# Designing a minibinder against a Clostridium PTS sugar transporter subunit IIA

The target is PTS sugar transporter subunit IIA from Clostridium.

Target sequence: MYKILMVSHSALCTGVLEGAKMILGDVRGVECISLTEEGVEKFSDELNKKLLEIKDDKDGILVLADLFGGSPFNRALMESINDPRIKIITGVNLPMLIEAVMNIDSNLEEVYDNILNAGIEGIKTNKITKCDIEDE

Starting binder: EEEVLSEEELEEGAEELAKVSEDGEVLYEMWQTRKRLMENYGMSREEFRREASEIYYAIKRRLAQ

Predicted complex (target, then binder):
């Protein structure tokens, strides 16, 4: 099974995980790493340690980050440059995490797009925006 | 060890890396959205430049292998 690392500013990732546990009951293979006031260096060290602790490279590592271009994402991106196990998705939300967890035993490369799309499709509004095709 | 790049150097460097690397494309997109990241999301200008520079150099080292 692949590993899921959620990285975020503050406790955002922990909150998403708790929400997933409420819905699914049991959640395997998810760890959270929070950027706190202790700083980016401590976050980076913790991230590196977690990645080194993962010994089996066949299953892949899915990093779910809160903010594109934020420090948690930037540090994960740096790790991914020389670690082909790592795939990253930003904008983590509850539908995205649920899809990732439900597919934990699948091949990450085969389900990566489904996980991304679950996050996107989980975002709806009570205001429907469409092309105004009634204009002739 | 490695110098923090100026905004001009990052603009040019990220654009060049985007032509030859998927990681370069990501860095370039990060750079293109930098105003939002700094103004709306609280990243300092210096911290952002430092992190972008580190990613730039990591990509360059990877491509040199």
């Amino acid at each position: 099974m692949y590993k899921i690392l959620m990285v975020s500013h503050s406790a955002l990732c922990t909150g998403v995980l708790e929400g997933a546990k409420m819905i699914l009951g049991d959640v395997r293979g998810v760890e959270c790493i929070s950027l706190t006031e202790e700083g980016v260096e401590k976050f980076s060290d913790e991230l590196n340690k977690k990645l080194l602790e993962i010994k089996d490279d066949k299953d892949g590592i899915l990093v779910l980050a809160d903010l594109f271009g934020g420090s948690p994402f930037n540090r994960a991106l740096m790790e991914s440059i020389n670690d082909p196990r790592i795939k990253i998705i930003t904008g983590v939300n509850l539908p995205m995490l649920i899809e990732a967890v439900m597919n934990i035993d699948s091949n990450l490369e085969e389900v990566y797009d489904n996980i991304l799309n679950a996050g996107i499709e989980g975002i709806k509004t009570n205001k429907i925006t469409k092309c105004d095709i009634e204009d002739e | 060890e490695e110098e923090v790049l100026s905004e001009e150097e990052l603009e040019e460097g990220a654009e060049e890396l985007a032509k030859v690397s998927e990681d370069g494309e990501v860095l370039y997109e990060m750079w293109q959205t930098r105003k939002r990241l700094m103004e709306n999301y609280g990243m300092s200008r210096e911290e952002f430049r430092r992190e972008a520079s580190e990613i730039y150099y990591a990509i360059k080292r990877r491509l040199a292998q």

All structures and outcomes described here are computed predictions that have not been checked by experiment.

## 1. Positions 23, 37, 43 and 62

The binder takes four substitutions: D to H at position 23, L to I at 37, M to Y at 43 and R to K at 62. This mutant ranks higher than the start and becomes the template.

In the binder's loop, M43 only grazed the target. Y43 lies against target G70 and S71 and hydrogen-bonds to H9 and the S71 backbone, a job suited to a flat ring with a polar tip. On binder helix 2, H23 adds a hydrogen bond to the target's S80 backbone, while I37 keeps target G69 but loses L67. Binder K62, on helix 3, meets target I81 as arginine did. The tyrosine is a plausible source of the gain, though its share cannot be separated.

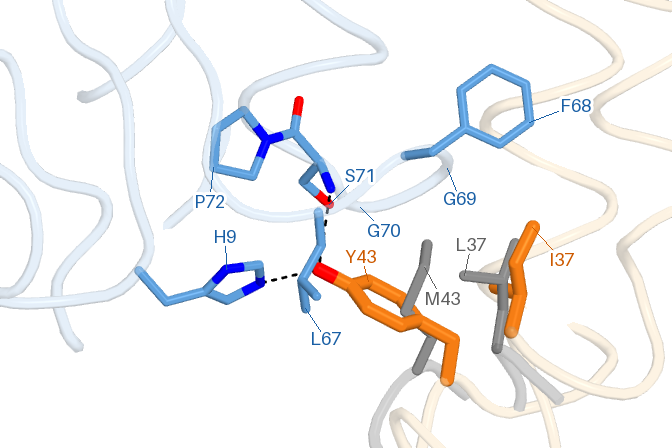
M to Y at 43 and L to I at 37 near target H9 and L67 to P72, with old side chains gray, new ones orange and target residues blue. Throughout, dashed lines are the polar contacts of just the one model drawn; a bond that most other predictions lack is treated as absent in the text.

## 2. Positions 23 and 29

With H to L at position 23 and E to Q at 29, the design ranks lower than the template.

Leucine still touches target I81, but its hydrocarbon side chain cannot hydrogen-bond to the S80 backbone. Binder Q29 rests on target F68 as glutamate did, while binder V26 loses target F73. The missing bond or the missing charge could be responsible.

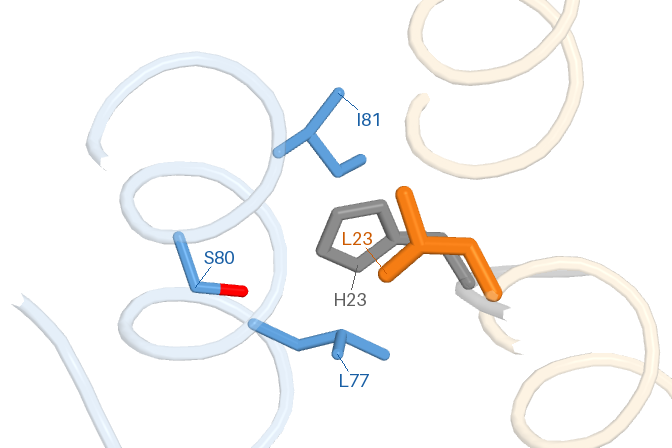
H to L at 23, beside target L77, S80 and I81.

## 3. Positions 29 and 30

Substituting E to D at position 29 and M to P at 30 gives a far worse ranking.

No reliable binding pose emerges. In the template, both residues cover target F68, and M30 also reaches G69 and N74. Proline lacks the backbone NH that a helix needs, so it may distort helix 2, and the shorter aspartate may add to the damage.

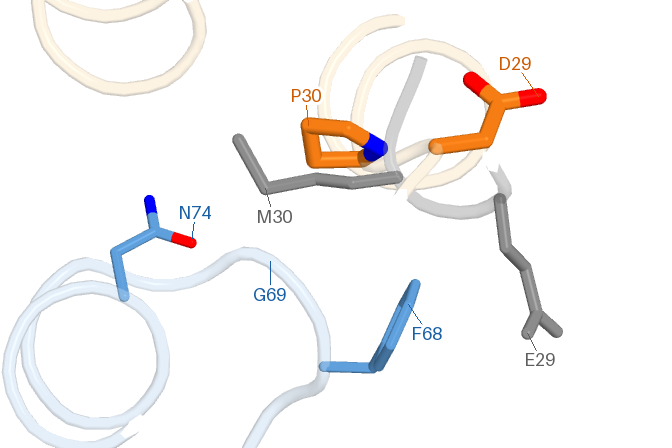
M to P at 30 and E to D at 29, with target F68, G69 and N74.

## 4. Positions 29 and 51

This mutant carries E to Q at position 29 and E to R at 51. The modelled interaction gets much weaker.

Binder Q29 again keeps target F68. On helix 3, however, E51 hydrogen-bonded to target S71 and N74, whereas R51 only brushes N74. Arginine is poorly suited to accepting hydrogen bonds and brings positive charge near target R75, both likely drawbacks here.

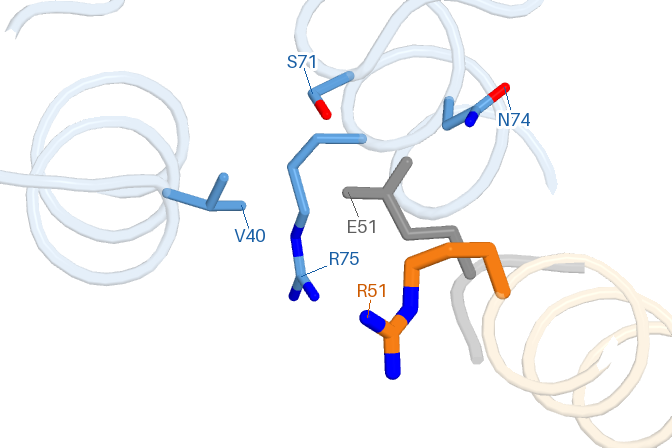
E to R at 51, facing target S71, N74 and R75.

## 5. Positions 29, 41, 51 and 55

The substitutions are E to D at position 29, Y to F at 41, E to D at 51 and I to L at 55. Together they are predicted to be very harmful.

The binder's placement becomes uncertain. Each substitution looks conservative, but each alters a contact residue: binder E29 met target F68, Y41 met L67, E51 bonded to S71 and N74, and I55 sat against N74, L77 and M78. Small changes in reach and shape may add up.

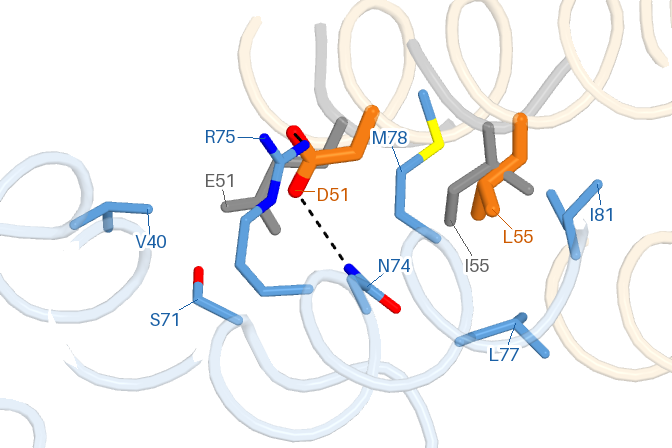
I to L at 55 and E to D at 51, along target S71, N74, R75, L77 and M78.

## 6. Positions 30, 41, 51 and 54

A mutant with M to Q at position 30, Y to I at 41, E to N at 51 and E to F at 54 ranks far lower.

Again there is no dependable pose. Glutamine puts a polar group where binder M30 covered target F68, and isoleucine removes the ring that met target L67. Helix 3 loses two negative charges, including E54, which formed a salt bridge with target R75. Any of these could contribute.

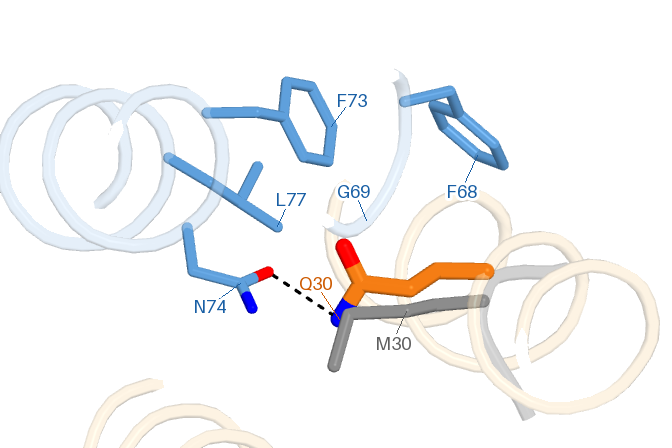
M to Q at 30, near target F68, G69, F73 and N74.

## 7. Positions 41 and 55

Next come Y to W at position 41 and I to W at 55. The design ranks much worse.

The model cannot place this binder with confidence. Binder I55 fitted against N74, L77 and M78 on the target's helix, and tryptophan may be too bulky for that space. The larger ring at 41, beside target L67, could also interfere.

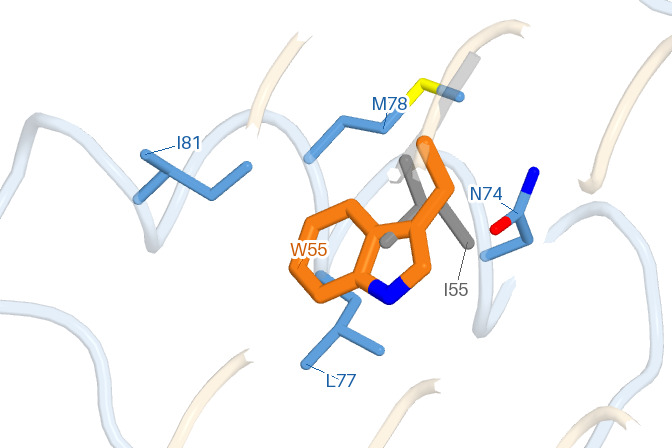
I to W at 55, against target N74, L77, M78 and I81.

## 8. Positions 33 and 43

T to A at position 33 and Y to A at 43 are jointly predicted to be harmful.

Binder T33 touched target F68, and Y43 engaged target H9, G70 and S71. Neither alanine keeps a steady contact, presumably because a methyl group is too short. This supports a role for at least one of the two original side chains.

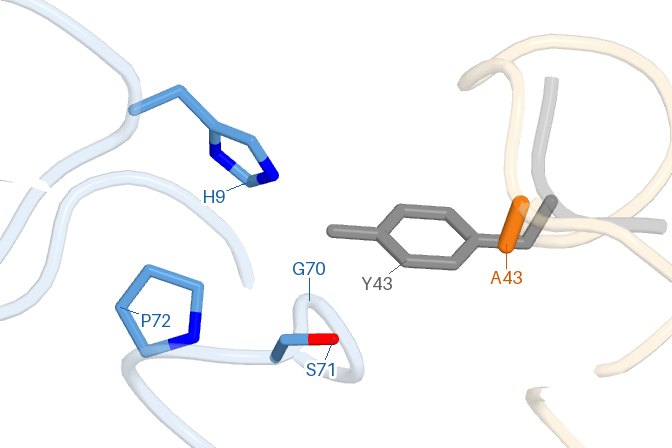
Y to A at 43, opposite target H9, G70 and S71.

## 9. Positions 41 and 65

After Y to F at position 41 and Q to L at 65, the modelled interaction gets weaker.

Binder F41 still lies against target L67, so that contact needs no hydroxyl. At the binder's end, leucine gives up a faint touch on target N82, and binder M30 loses target G69. These small differences do not clearly explain the drop.

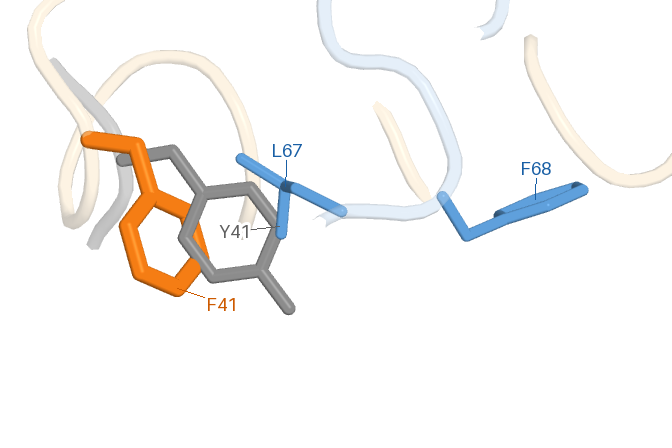
Y to F at 41, next to target L67 and F68.

## 10. Positions 23 and 51

The design with H to Y at position 23 and E to Y at 51 ranks far below the template.

Binder Y23 preserves both the bond to the target's S80 backbone and the contact with I81. Binder Y51 leans on target R75 but loses the hydrogen bonds to S71 and N74. Position 51 is therefore the likelier problem, with a large neutral ring standing in poorly for a carboxylate.

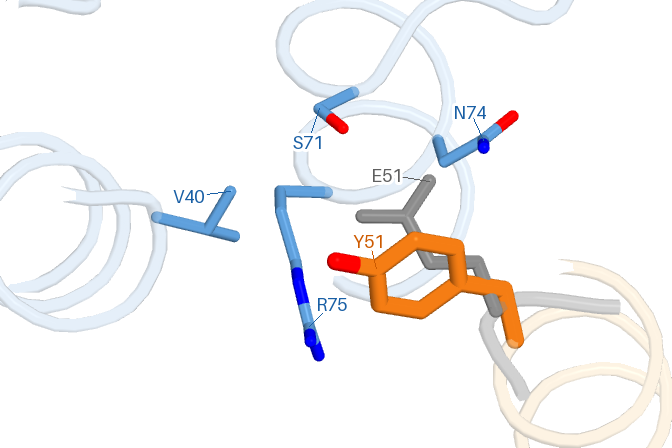
E to Y at 51, by target S71, N74 and R75.

## 11. Positions 37 and 58

Here the substitutions are I to Y at position 37 and A to E at 58. The ranking is much worse.

Yet both residues gain contacts. Binder Y37 spreads over target L67, F68 and G69 and bonds to the F68 backbone. Binder E58 reaches target M78 and I81 and bonds to N82. The contacts alone do not account for the result. Possibly the ring crowds the target's loop, or the carboxylate pays for shedding water beside nonpolar side chains.

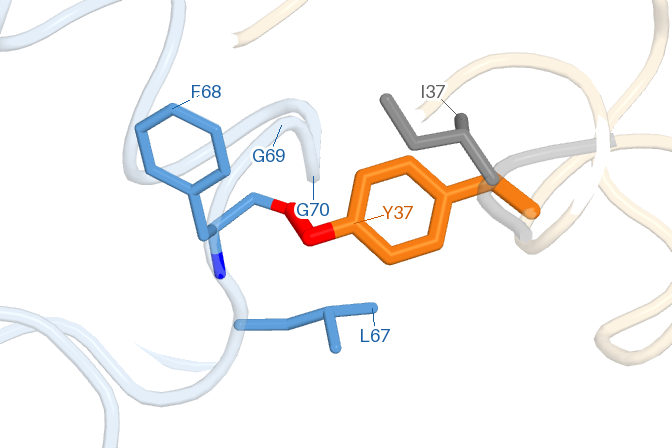
I to Y at 37, over target L67 to G70.

## 12. Positions 43 and 51

Combining Y to R at position 43 with E to D at 51 makes the modelled interaction far weaker.

Binder R43 hydrogen-bonds to target S71 and the G69 backbone, but lacks tyrosine's bond to H9 and its packing on G70 and S71. Binder D51 holds target N74 and loses S71. Keeping the negative charge does not rescue this mutant, which suggests that glutamate's length, tyrosine's ring or both matter.

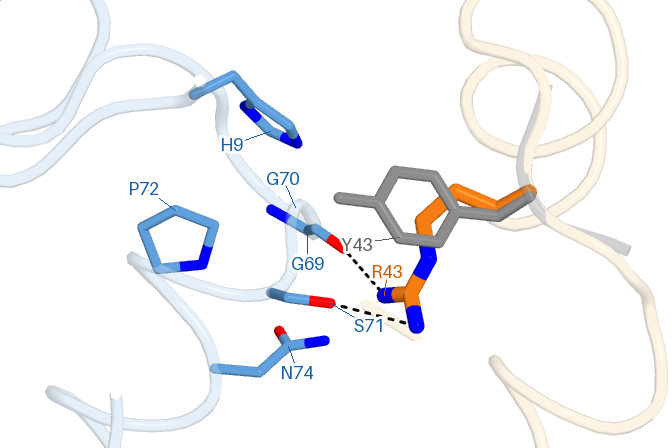
Y to R at 43, near target H9, G69, G70 and S71.

## 13. Positions 54 and 62

This mutant has E to R at position 54 and K to R at 62, and it ranks lower.

Binder R54 keeps target M78 and finds a salt bridge with target E41. However, it also sits close to target R75, turning an attraction into a repulsion that may outweigh the new pairing. Binder R62 touches target I81 just as lysine did.

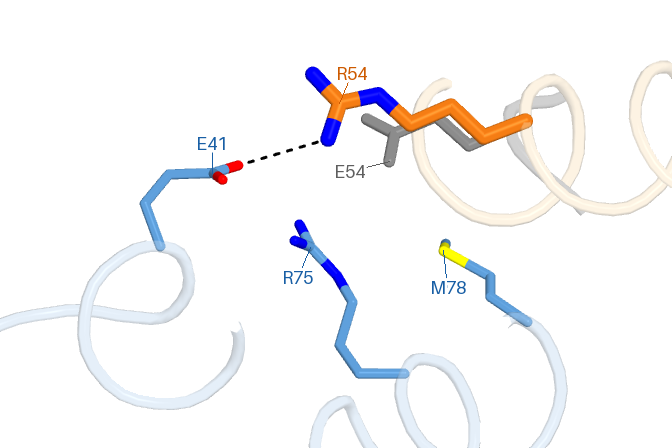
E to R at 54, among target E41, R75 and M78.

## 14. Positions 52 and 58

A to M at position 52 and A to I at 58 are predicted to be helpful as a pair, and the mutant becomes the template.

Binder A58 scarcely reached target I81, whereas I58 packs against both M78 and I81. Covering these nonpolar side chains with another probably explains the gain, and fits the poor result of the mutant carrying glutamate here. Binder 52 has no steady target contact before or after, though an indirect effect remains possible.

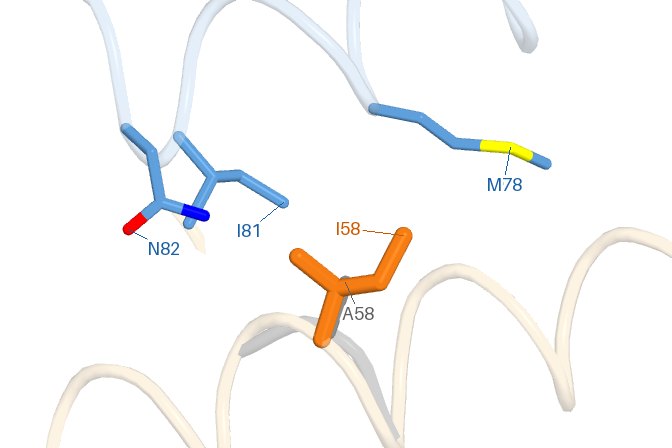
A to I at 58, beside target M78, I81 and N82.

## 15. Positions 29 and 55

With E to D at position 29 and I to L at 55, the design ranks far worse than the new template.

Binder D29 still touches target F68. Binder L55 keeps target L77 and M78 but loses N74, so isoleucine's branching close to the backbone may fit better. Aspartate also favors helices less than glutamate does, a cost that contacts would not reveal.

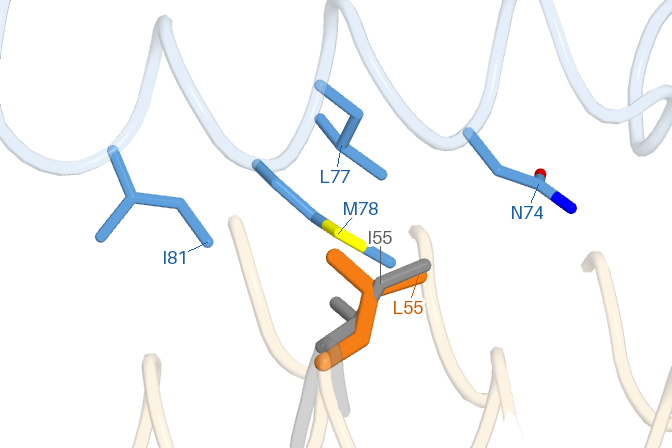
I to L at 55, facing target N74, L77 and M78.

## 16. Positions 29 and 59

E to D at position 29 now accompanies I to G at 59. The predicted effect is very harmful.

No trustworthy pose is found. Glycine removes the side chain that met target I81 and may loosen binder helix 3. Every mutant with binder D29 so far ranks far lower, but each carries other substitutions too.

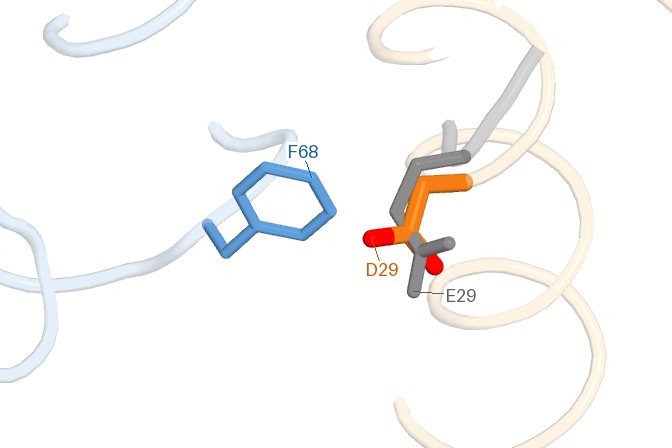
E to D at 29, next to target F68.

## 17. Positions 1 and 40

The binder receives E to S at position 1 and N to R at 40. It ranks better and is carried forward as the template.

Neither the terminal residue nor position 40, on helix 2, contacts the target steadily in either version, so contacts offer no explanation. A less negative overall charge or a steadier helix might contribute.

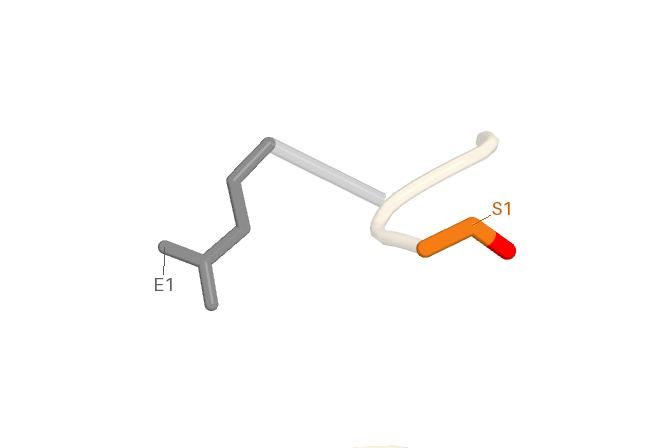
E to S at 1, with the old binder laid onto the new pose and no target residue near enough to draw.

## 18. Positions 51 and 58

A mutant with E to P at position 51 and I to V at 58 ranks much lower.

Its pose is unresolved. In this template, binder E51 bonds to target S71 and N74 and forms a salt bridge with R75. Proline can do none of this and may bend helix 3. Valine at 58 also offers less surface to target M78 and I81.

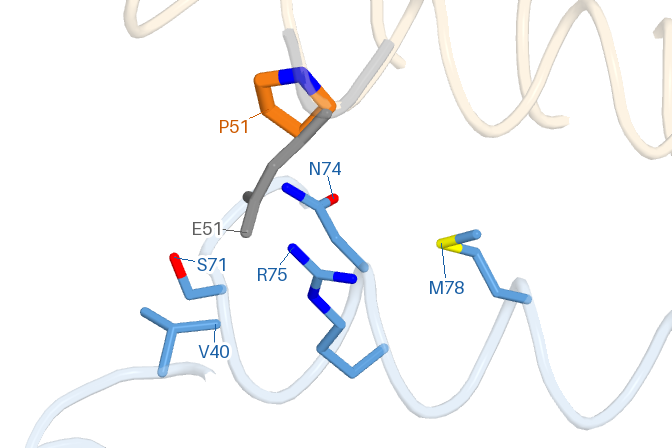
E to P at 51, opposite target S71, N74 and R75.

## 19. Positions 37, 41, 51 and 65

The substitutions are I to V at position 37, Y to L at 41, E to K at 51 and Q to L at 65. The modelled interaction gets much weaker.

Binder K51 bonds to target S71 but loses N74 and the R75 salt bridge. Binder V37 only skims target F68 and G69, L41 extends from L67 to G69 and G70, and L65 has no steady contact. The unchanged binder Y43 also loses target H9 and G70. Charge reversal and a rearranged fit against the target's loop probably both contribute.

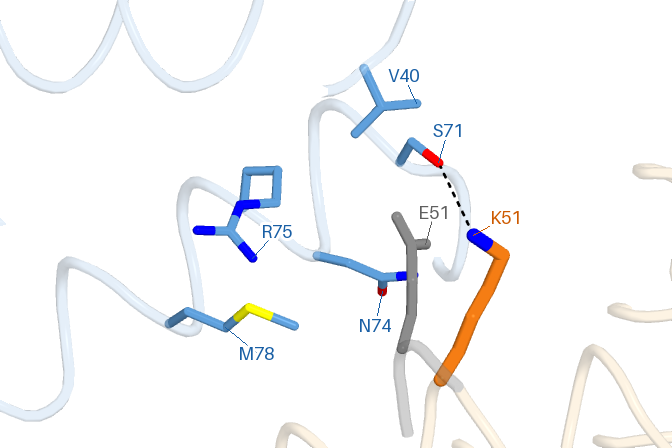
E to K at 51, near target S71, N74 and R75.

## What the target wants from a binder

The best design is mutant 17, which combines the substitutions of mutants 1, 14 and 17. It ranks far higher than the start, and its interface is predicted with confidence.

Final binder: SEEVLSEEELEEGAEELAKVSEHGEVLYEMWQTRKRIMERYGYSREEFRREMSEIYYIIKRKLAQ

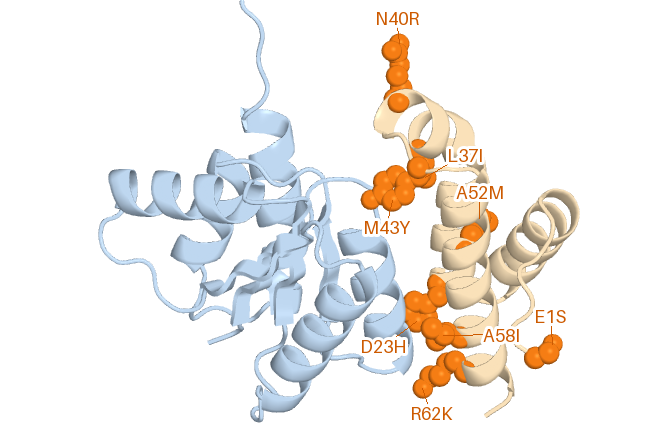
The final complex, with the target pale blue, the binder pale orange and side chains that differ from the start as orange spheres.

Substitutions always came in groups, so preferences at single positions are inferences.

At the target's L67 to G70 loop, the predictions favor close packing from binder helix 2: V26, E29, M30 and T33 around F68, a medium-sized I37 on G69, and Y41 on L67. In the binder's loop they favor Y43, whose ring and hydroxyl engage target H9, G70 and S71.

Near target S71, N74 and R75, they favor glutamates at binder 51 and 54. E51 supplies hydrogen bonds as well as charge, and every mutant that replaces it ranks far lower.

Along target L77, M78 and I81, they favor branched nonpolar side chains, namely binder I55, I58 and I59. Binder H23 and K62 also touch I81, although the histidine's bond to target S80 is absent from the final model.

The predictions argue against positive charge beside target R75, proline or glycine at helical contact positions, aspartate at binder 29 or 51, large rings at 37 or 55, and an acid at 58. They favor side chains that match the local shape and chemistry over those that merely add contacts.